The target was a DUF1858 domain-containing protein from Bacteroidota.

Target sequence: MKPEINRQILVEDLIRDYPFAGRFLSDRGLQCIICGEPVWGTLEELALDKNYTEQQISELISALNQAAAVS

Starting minibinder sequence: SEEERLRELARRYIRRLREREDEAGRLRILEEMLREMEGMSRAQARIFRREFPLAAMAEGAAFARRIRALLRVVYAR

Predicted starting complex, target first:
Amino acid sequence: MKPEINRQILVEDLIRDYPFAGRFLSDRGLQCIICGEPVWGTLEELALDKNYTEQQISELISALNQAAAVS
Amino acid sequence: SEEERLRELARRYIRRLREREDEAGRLRILEEMLREMEGMSRAQARIFRREFPLAAMAEGAAFARRIRALLRVVYAR
């Protein structure tokens, strides 16, 4: 069974459980570390804070899952 | 200004959390906070989501970690 990355995953859990994710998000303008700590809240909240559209969030989730499957 | 109002709101929530000793009371405050955030515009929520962790960290790393752990519980509900 494939590990699930969804909109409601907490950013801290995403970064902890998928080590590639921090750089992956940073490369897309989603700074996920502030003051040496992962940002608080969900991946969806972080994306919305950076003005991602619903389609962009869906594409982000897809891309993260693809990256997780390849590694 | 709206930014100053939201910054003060974040600080007020942190003060309420700091002043309580019981986890149940803290969870209730955090649930109230999340409900209030649901009523905010995207722009308002962005400011509040930035300011709340900053206010928590200003009270100390151990405190911020504790509040973050409780917030995880509320998100899981």

Every structure and effect on binding described here came from computation, not experiment.

## Variant 1: R68Q

R68Q replaced an arginine on binder helix 4 that formed a salt bridge with target E12, hydrogen-bonded to the backbone of P38 and V39, and lay against W40. Compared with the starting design, the predicted outcome was a large loss. No reliable bound arrangement emerged. Glutamine is shorter and neutral, so it probably could not serve the acid and the backbone together.

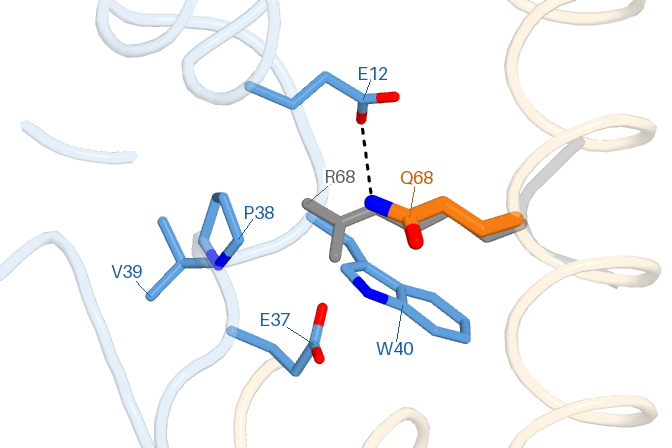
R68Q is shown with target E12, E37, P38, V39 and W40, with the old side chain gray, the new one orange and target residues blue. The close-ups each come from a single predicted structure, whose polar contacts are dashed; some don't hold up in repeat predictions, and the text doesn't count them.

## Variant 2: R68Y

R68Y put an aromatic ring in place of the same arginine, beside target E12 and W40. Its computed effect on binding was strongly unfavorable, and the binder could not be placed with confidence. A ring might lie against tryptophan, but that apparently could not replace arginine's charge and hydrogen bonds.

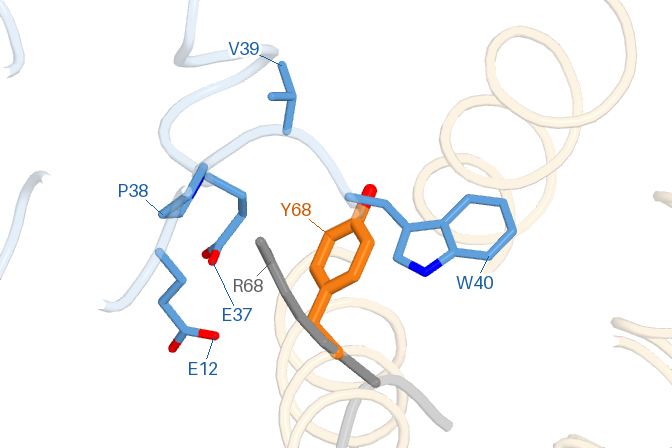
R68Y is shown with target E12, E37, P38, V39 and W40.

## Variant 3: E21P, P53W and V73E

This variant combined E21P in a binder loop, P53W on helix 3 and V73E on helix 4. Of the old residues, only P53 consistently touched the target, at W40. The edits yielded a much looser predicted binder, with no dependable placement. Crowding by the new tryptophan was a plausible cause, although the other edits could have disturbed the binder's fold.

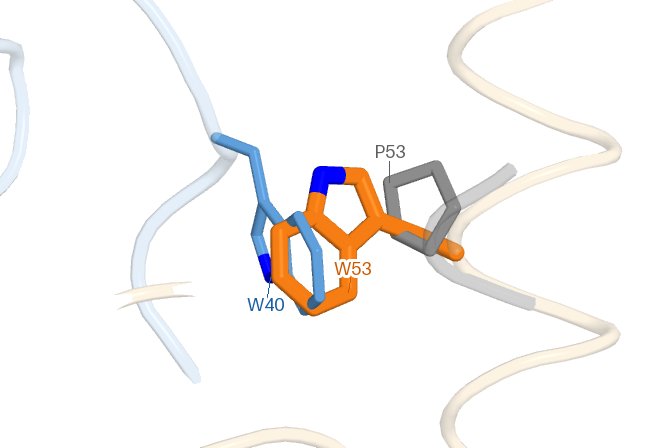
P53W is shown with target W40, with the variant overlaid on the earlier design's pose.

## Variant 4: L71G

L71G removed a helix 4 side chain that rested against target W40. The modelled result was a large loss relative to the starting design, and the geometry of the complex became uncertain. Glycine offers no hydrophobic side chain and tends to destabilize helices, and either property could have been responsible.

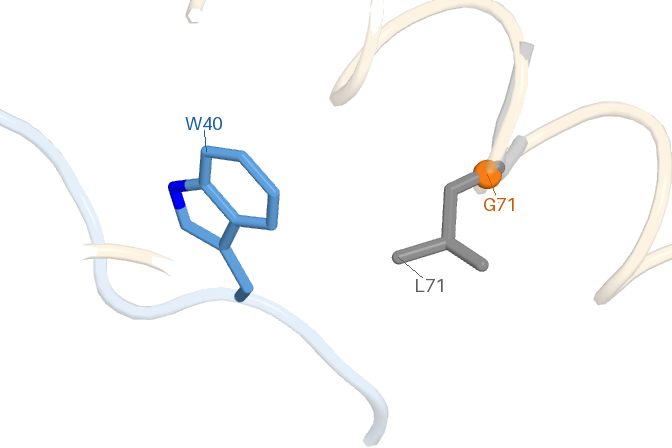
L71G is shown with target W40, with the variant overlaid on the earlier design's pose.

## Variant 5: R50I, M57Y and Y75R

R50I and M57Y changed helix 3 residues that had no persistent target contact. Y75R replaced a helix 4 tyrosine that lay against target L10, G41, T42 and E45 and hydrogen-bonded to E45. The predicted effect was favorable, and all three edits were carried forward.

Binder Y57 now leaned on target E37 and W40, and R75 formed a salt bridge with E45. Binder I50 stayed out of the interface, while L71 lost contact with W40. The aromatic packing and the charge pair could both have helped, but this variant did not separate them.

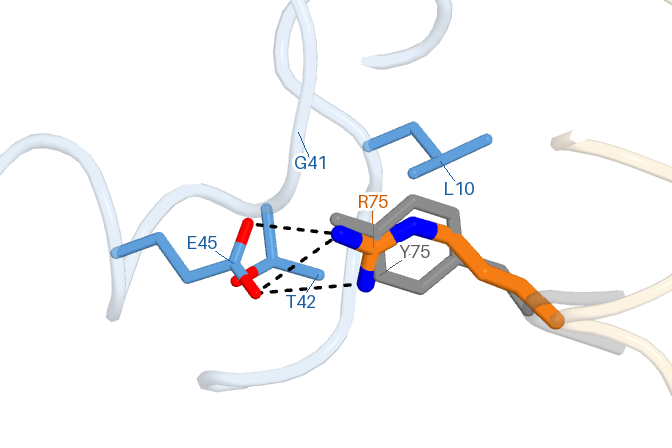
Y75R is shown with target L10, G41, T42 and E45.

## Variant 6: P53A and Y57D

P53A and Y57D altered two binder residues that touched target W40, with Y57 also meeting E37. The pair gave a far weaker predicted binder than the best design so far, and no convincing complex emerged. Aspartate probably removed cover from W40 while bringing negative charge near E37, though the alanine's share was unknown.

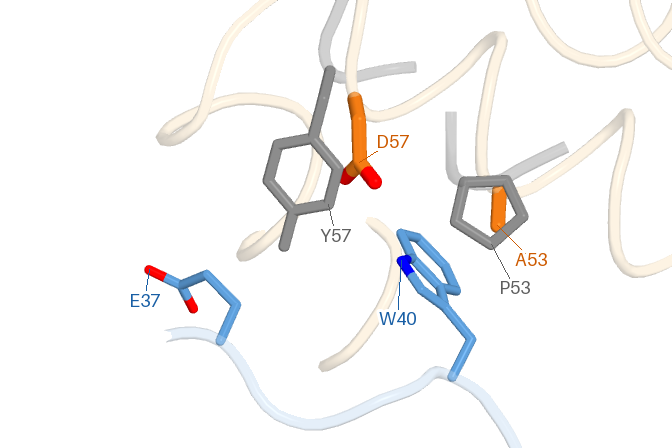
Y57D and P53A are shown with target E37 and W40.

## Variant 7: R75Y

R75Y restored the original tyrosine in place of the arginine paired with target E45. Against the best design so far, the computed outcome was a large loss. Yet tyrosine recovered its contacts with target L10, G41, T42 and E45, including the hydrogen bond. This reversal isolated position 75 and suggested that complementing the charge of E45 mattered more than covering a broader surface.

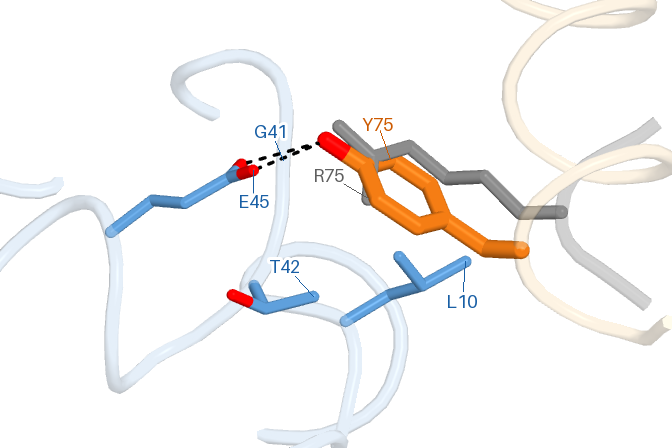
R75Y is shown with target L10, G41, T42 and E45.

## Variant 8: A61R

A61R lengthened a helix 4 residue that had made no regular contact with the target. The modelled effect on binding was favorable, and the edit was kept.

R61 formed a salt bridge with target E37 and a hydrogen bond to the backbone of C35. Elsewhere, binder L54 met target I34, Y57 reached C35, and L71 returned to W40. The arginine probably secured this target loop through both its charge and its backbone, helping neighboring side chains settle against it.

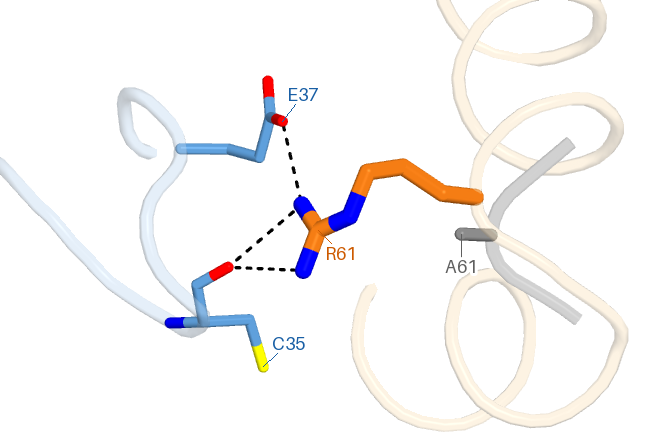
A61R is shown with target C35 and E37.

## Variant 9: I50R, L54R and R61A

I50R changed a binder residue outside the interface, L54R replaced the leucine against target I34, and R61A removed the arginine holding C35 and E37. Together they produced a binder expected to be much looser.

None of the new residues held a target contact, and binder Y57 and I67 lost C35 and W40, respectively. New links from binder R42 to the target's Y52 backbone, R46 to N51 and R68 to E37 did not compensate. Losing the hold on the loop probably contributed, but no single edit could be blamed.

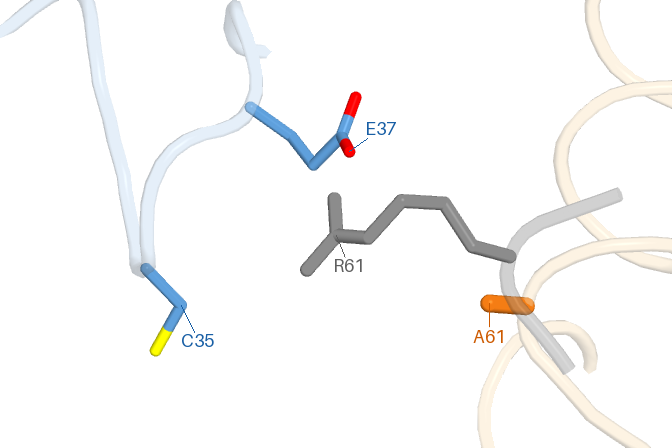
R61A is shown with target C35 and E37.

## Variant 10: R61K

R61K kept the positive charge of the arginine that engaged target E37 and the C35 backbone. The predicted outcome was a loss against the best design so far. Lysine preserved the salt bridge but not the backbone hydrogen bond. Charge alone therefore seemed insufficient, and arginine's broad guanidinium group was probably better suited to reaching both partners.

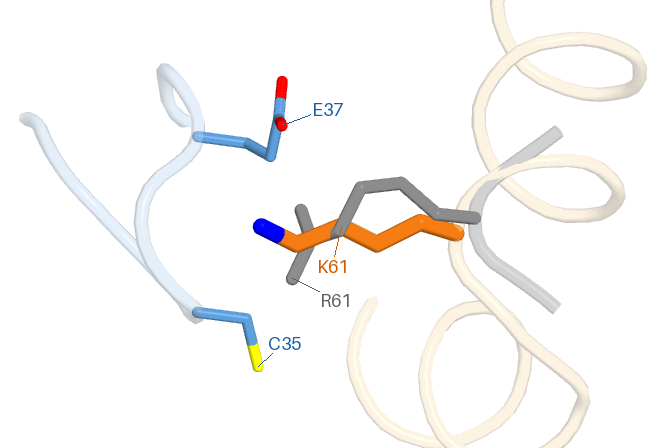
R61K is shown with target C35 and E37.

## Variant 11: R49Y

R49Y replaced the binder's helix 3 arginine that formed a salt bridge with target D49. The computed effect was strongly unfavorable, leaving no trustworthy model of the complex. The target helix carrying E45 and D49 presented an acidic surface, which a neutral ring probably suited poorly.

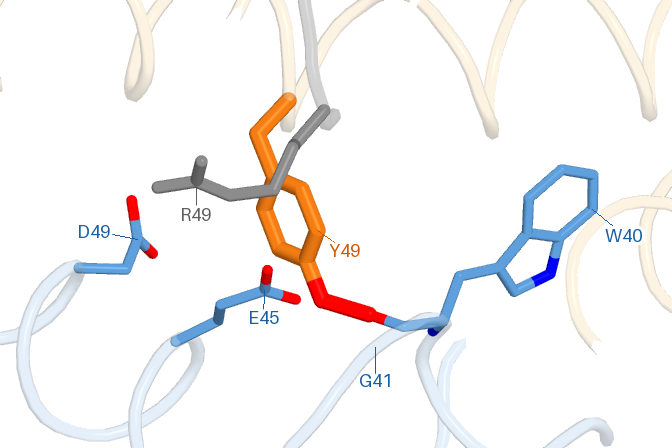
R49Y is shown with target W40, G41, E45 and D49.

## Variant 12: L34K

L34K changed a leucine on binder helix 2 that had no lasting contact with the target. It yielded a tighter predicted binder and was carried forward.

K34 did not engage the target either. Binder R68, however, gained a salt bridge with target E37 while giving up its packing against P38 and its hydrogen bond to the V39 backbone. Added positive charge may have suited the acidic site, but no direct contact explained the gain.

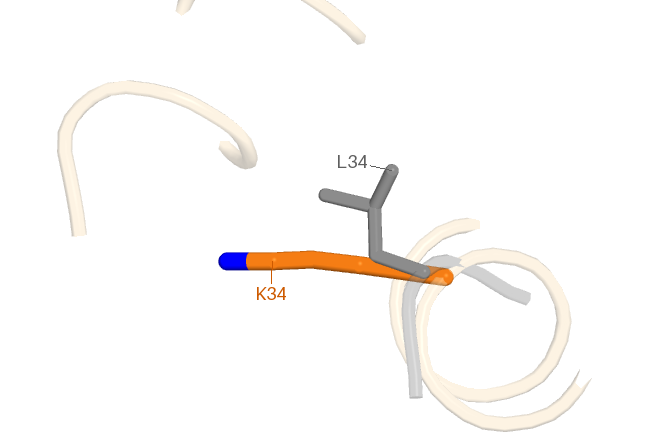
L34K is shown with no target residue close enough to be drawn.

## Variant 13: A45K and L54V

On binder helix 3, A45K replaced an alanine with no consistent target partner, and L54V shortened the leucine touching target I34. The modelled outcome was a gain, and both edits joined the best design so far. V54 still touched I34, and K45 found no partner. The extra charge or the smaller hydrophobic group might have helped, but the contacts did not show why.

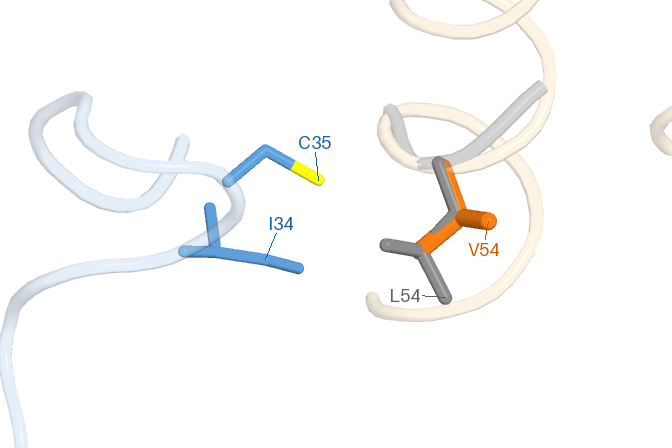
L54V is shown with target I34 and C35.

## Variant 14: R61G

R61G removed the side chain that lay along target E37, paired with its charge and hydrogen-bonded to the C35 backbone. The predicted effect on binding was unfavorable. G61 no longer reached the target, and binder R68 traded its E37 salt bridge for its earlier contacts with P38 and V39. As with lysine, the likely cost was a less complete hold on the loop.

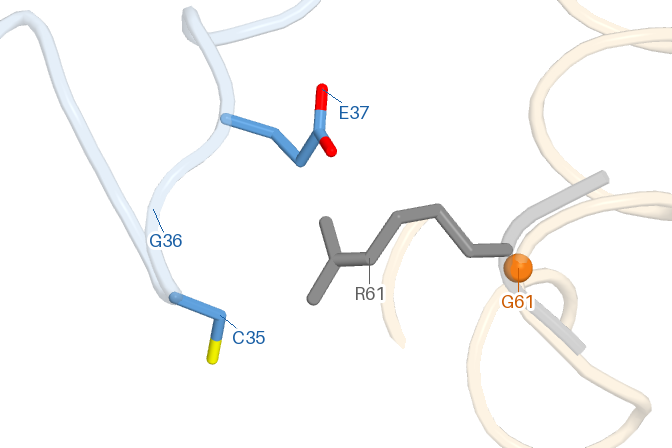
R61G is shown with target C35, G36 and E37.

## Variant 15: R68D

R68D reversed the charge of the arginine that now paired with target E12 and E37, hydrogen-bonded to the P38 backbone and touched W40. It gave a far looser binder in the prediction, with no settled position on the target. Repulsion from the glutamates was plausible. Since neutral glutamine and tyrosine had also fared badly, however, the common cause was probably the loss of arginine's combined reach, charge and hydrogen bonding.

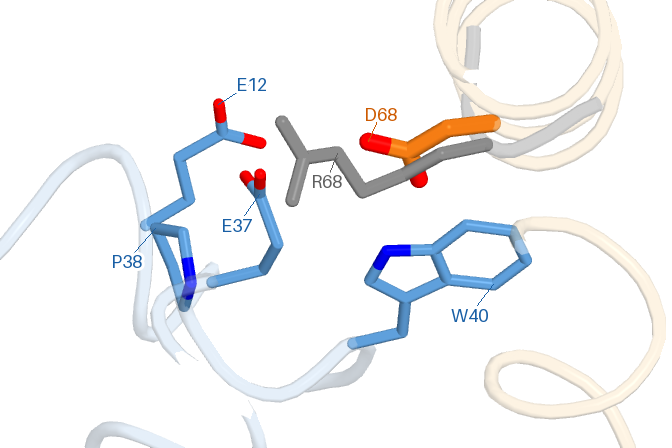
R68D is shown with target E12, E37, P38 and W40.

## Variant 16: P53A and Y57M

P53A replaced the proline against target W40, while Y57M replaced a tyrosine that touched C35, E37 and W40 and hydrogen-bonded to W40. The computed outcome was a large loss, and the binding mode was unresolved. Methionine lacks the ring and hydroxyl, which may have mattered. However, both this variant and the one with Y57D included P53A, so the proline's removal could have explained either result.

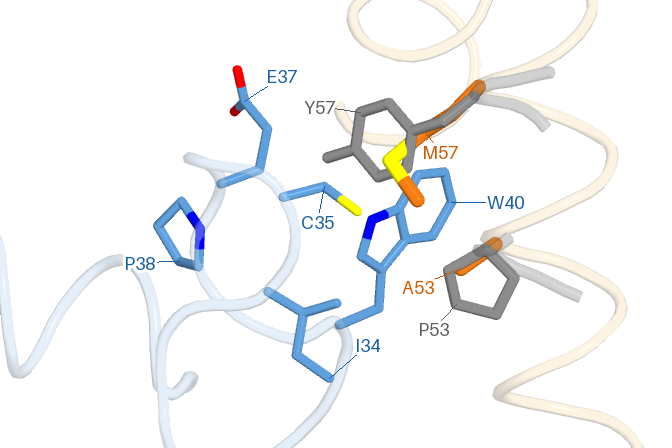
Y57M and P53A are shown with target I34, C35, E37, P38 and W40.

## Variant 17: P53Y

P53Y changed only the binder proline resting on target W40. Its modelled effect was strongly unfavorable.

Y53 touched target I34, C35, P38, V39 and W40 and hydrogen-bonded to the backbone of I34 and E37. Meanwhile, binder Y57 lost its hydrogen bond to W40, R61 lost its bond to C35, and R49 stopped packing against E45. The bulky ring apparently made its contacts at the expense of more useful ones nearby.

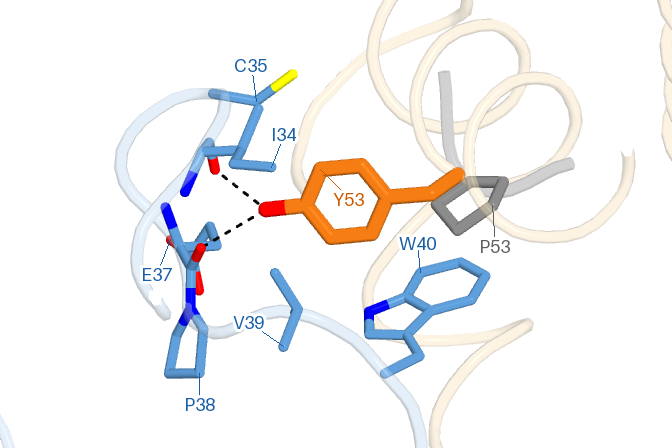
P53Y is shown with target I34, C35, E37, P38, V39 and W40.

## Variant 18: I67V

I67V trimmed a helix 4 side chain that touched target W40. It yielded a binder predicted to be about equivalent to the best design so far, and isoleucine was retained. Valine still reached W40, suggesting that the extra carbon contributed little.

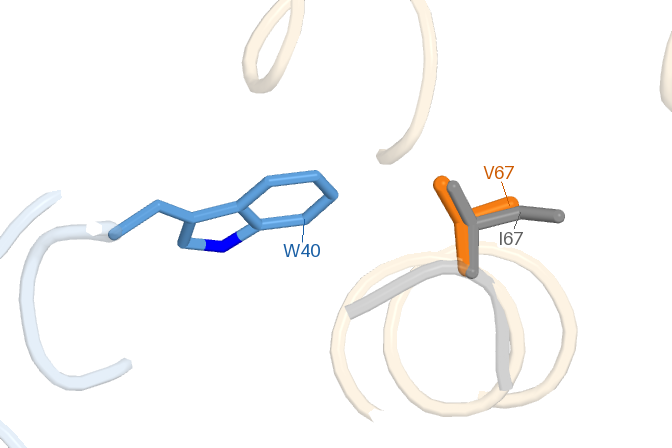
I67V is shown with target W40.

## Variant 19: R49Y, P53Y and R61G

R49Y, P53Y and R61G replaced, respectively, the binder's partners for target E45 and D49, for W40, and for C35 and E37. The predicted outcome was a large loss, with no credible bound arrangement. Each edit had been unfavorable alone, and combining them showed no sign of compensation.

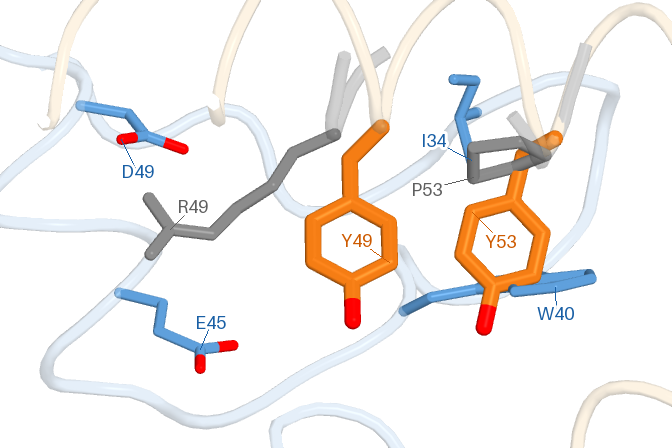
P53Y and R49Y are shown with target I34, W40, E45 and D49, with the variant overlaid on the earlier design's pose.

## The final design

The best design overall was variant 13, which carried L34K, A45K, R50I, L54V, M57Y, A61R and Y75R. It was predicted to bind far better than the starting design, and its interface was modelled with confidence.

Final sequence: SEEERLRELARRYIRRLREREDEAGRLRILEEMKREMEGMSRAQKRIFRIEFPVAAYAEGRAFARRIRALLRVVRAR

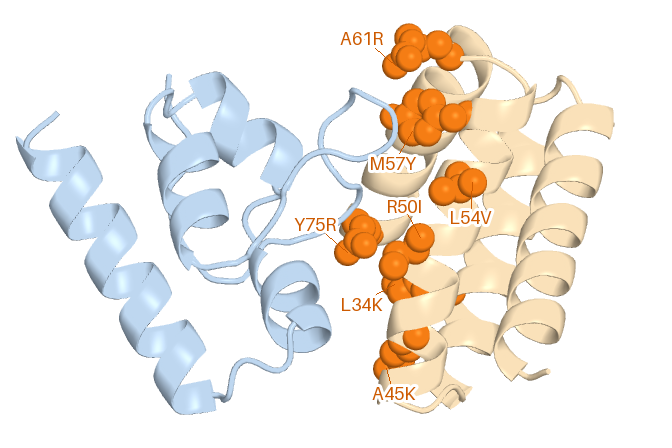
The whole final complex is shown with the target pale blue, the binder pale orange and side chains that differ from the start as orange spheres.

## What the target wanted from a binder

The predictions favored close packing around target W40, supplied by binder F52, P53, A56, Y57, A64, I67 and R68. Compact proline was preferred at position 53. Tyrosine at 57 offered packing and a hydrogen bond, although its contribution was never isolated. Position 67 accepted isoleucine or valine, and either leucine or valine at 54 reached target I34.

Around that patch, the predictions favored arginines facing the target's acids: binder R68 with E12 and E37, R61 with E37, R49 with E45 and D49, and R75 with E45. R61 and R68 also bonded to the target loop's backbone, and even lysine fell short at 61. Binder R65 and R72 made further salt bridges but were not tested. Lysines at binder positions 34 and 45 accompanied gains whose cause remained unclear.

The predictions argued against trading the tested interface arginines for neutral or acidic residues, putting a large ring at 53, or placing glycine at 71. They also warned against pursuing contact for its own sake: tyrosines at 53 and 75 touched more of the target, yet both gave much weaker predicted binding.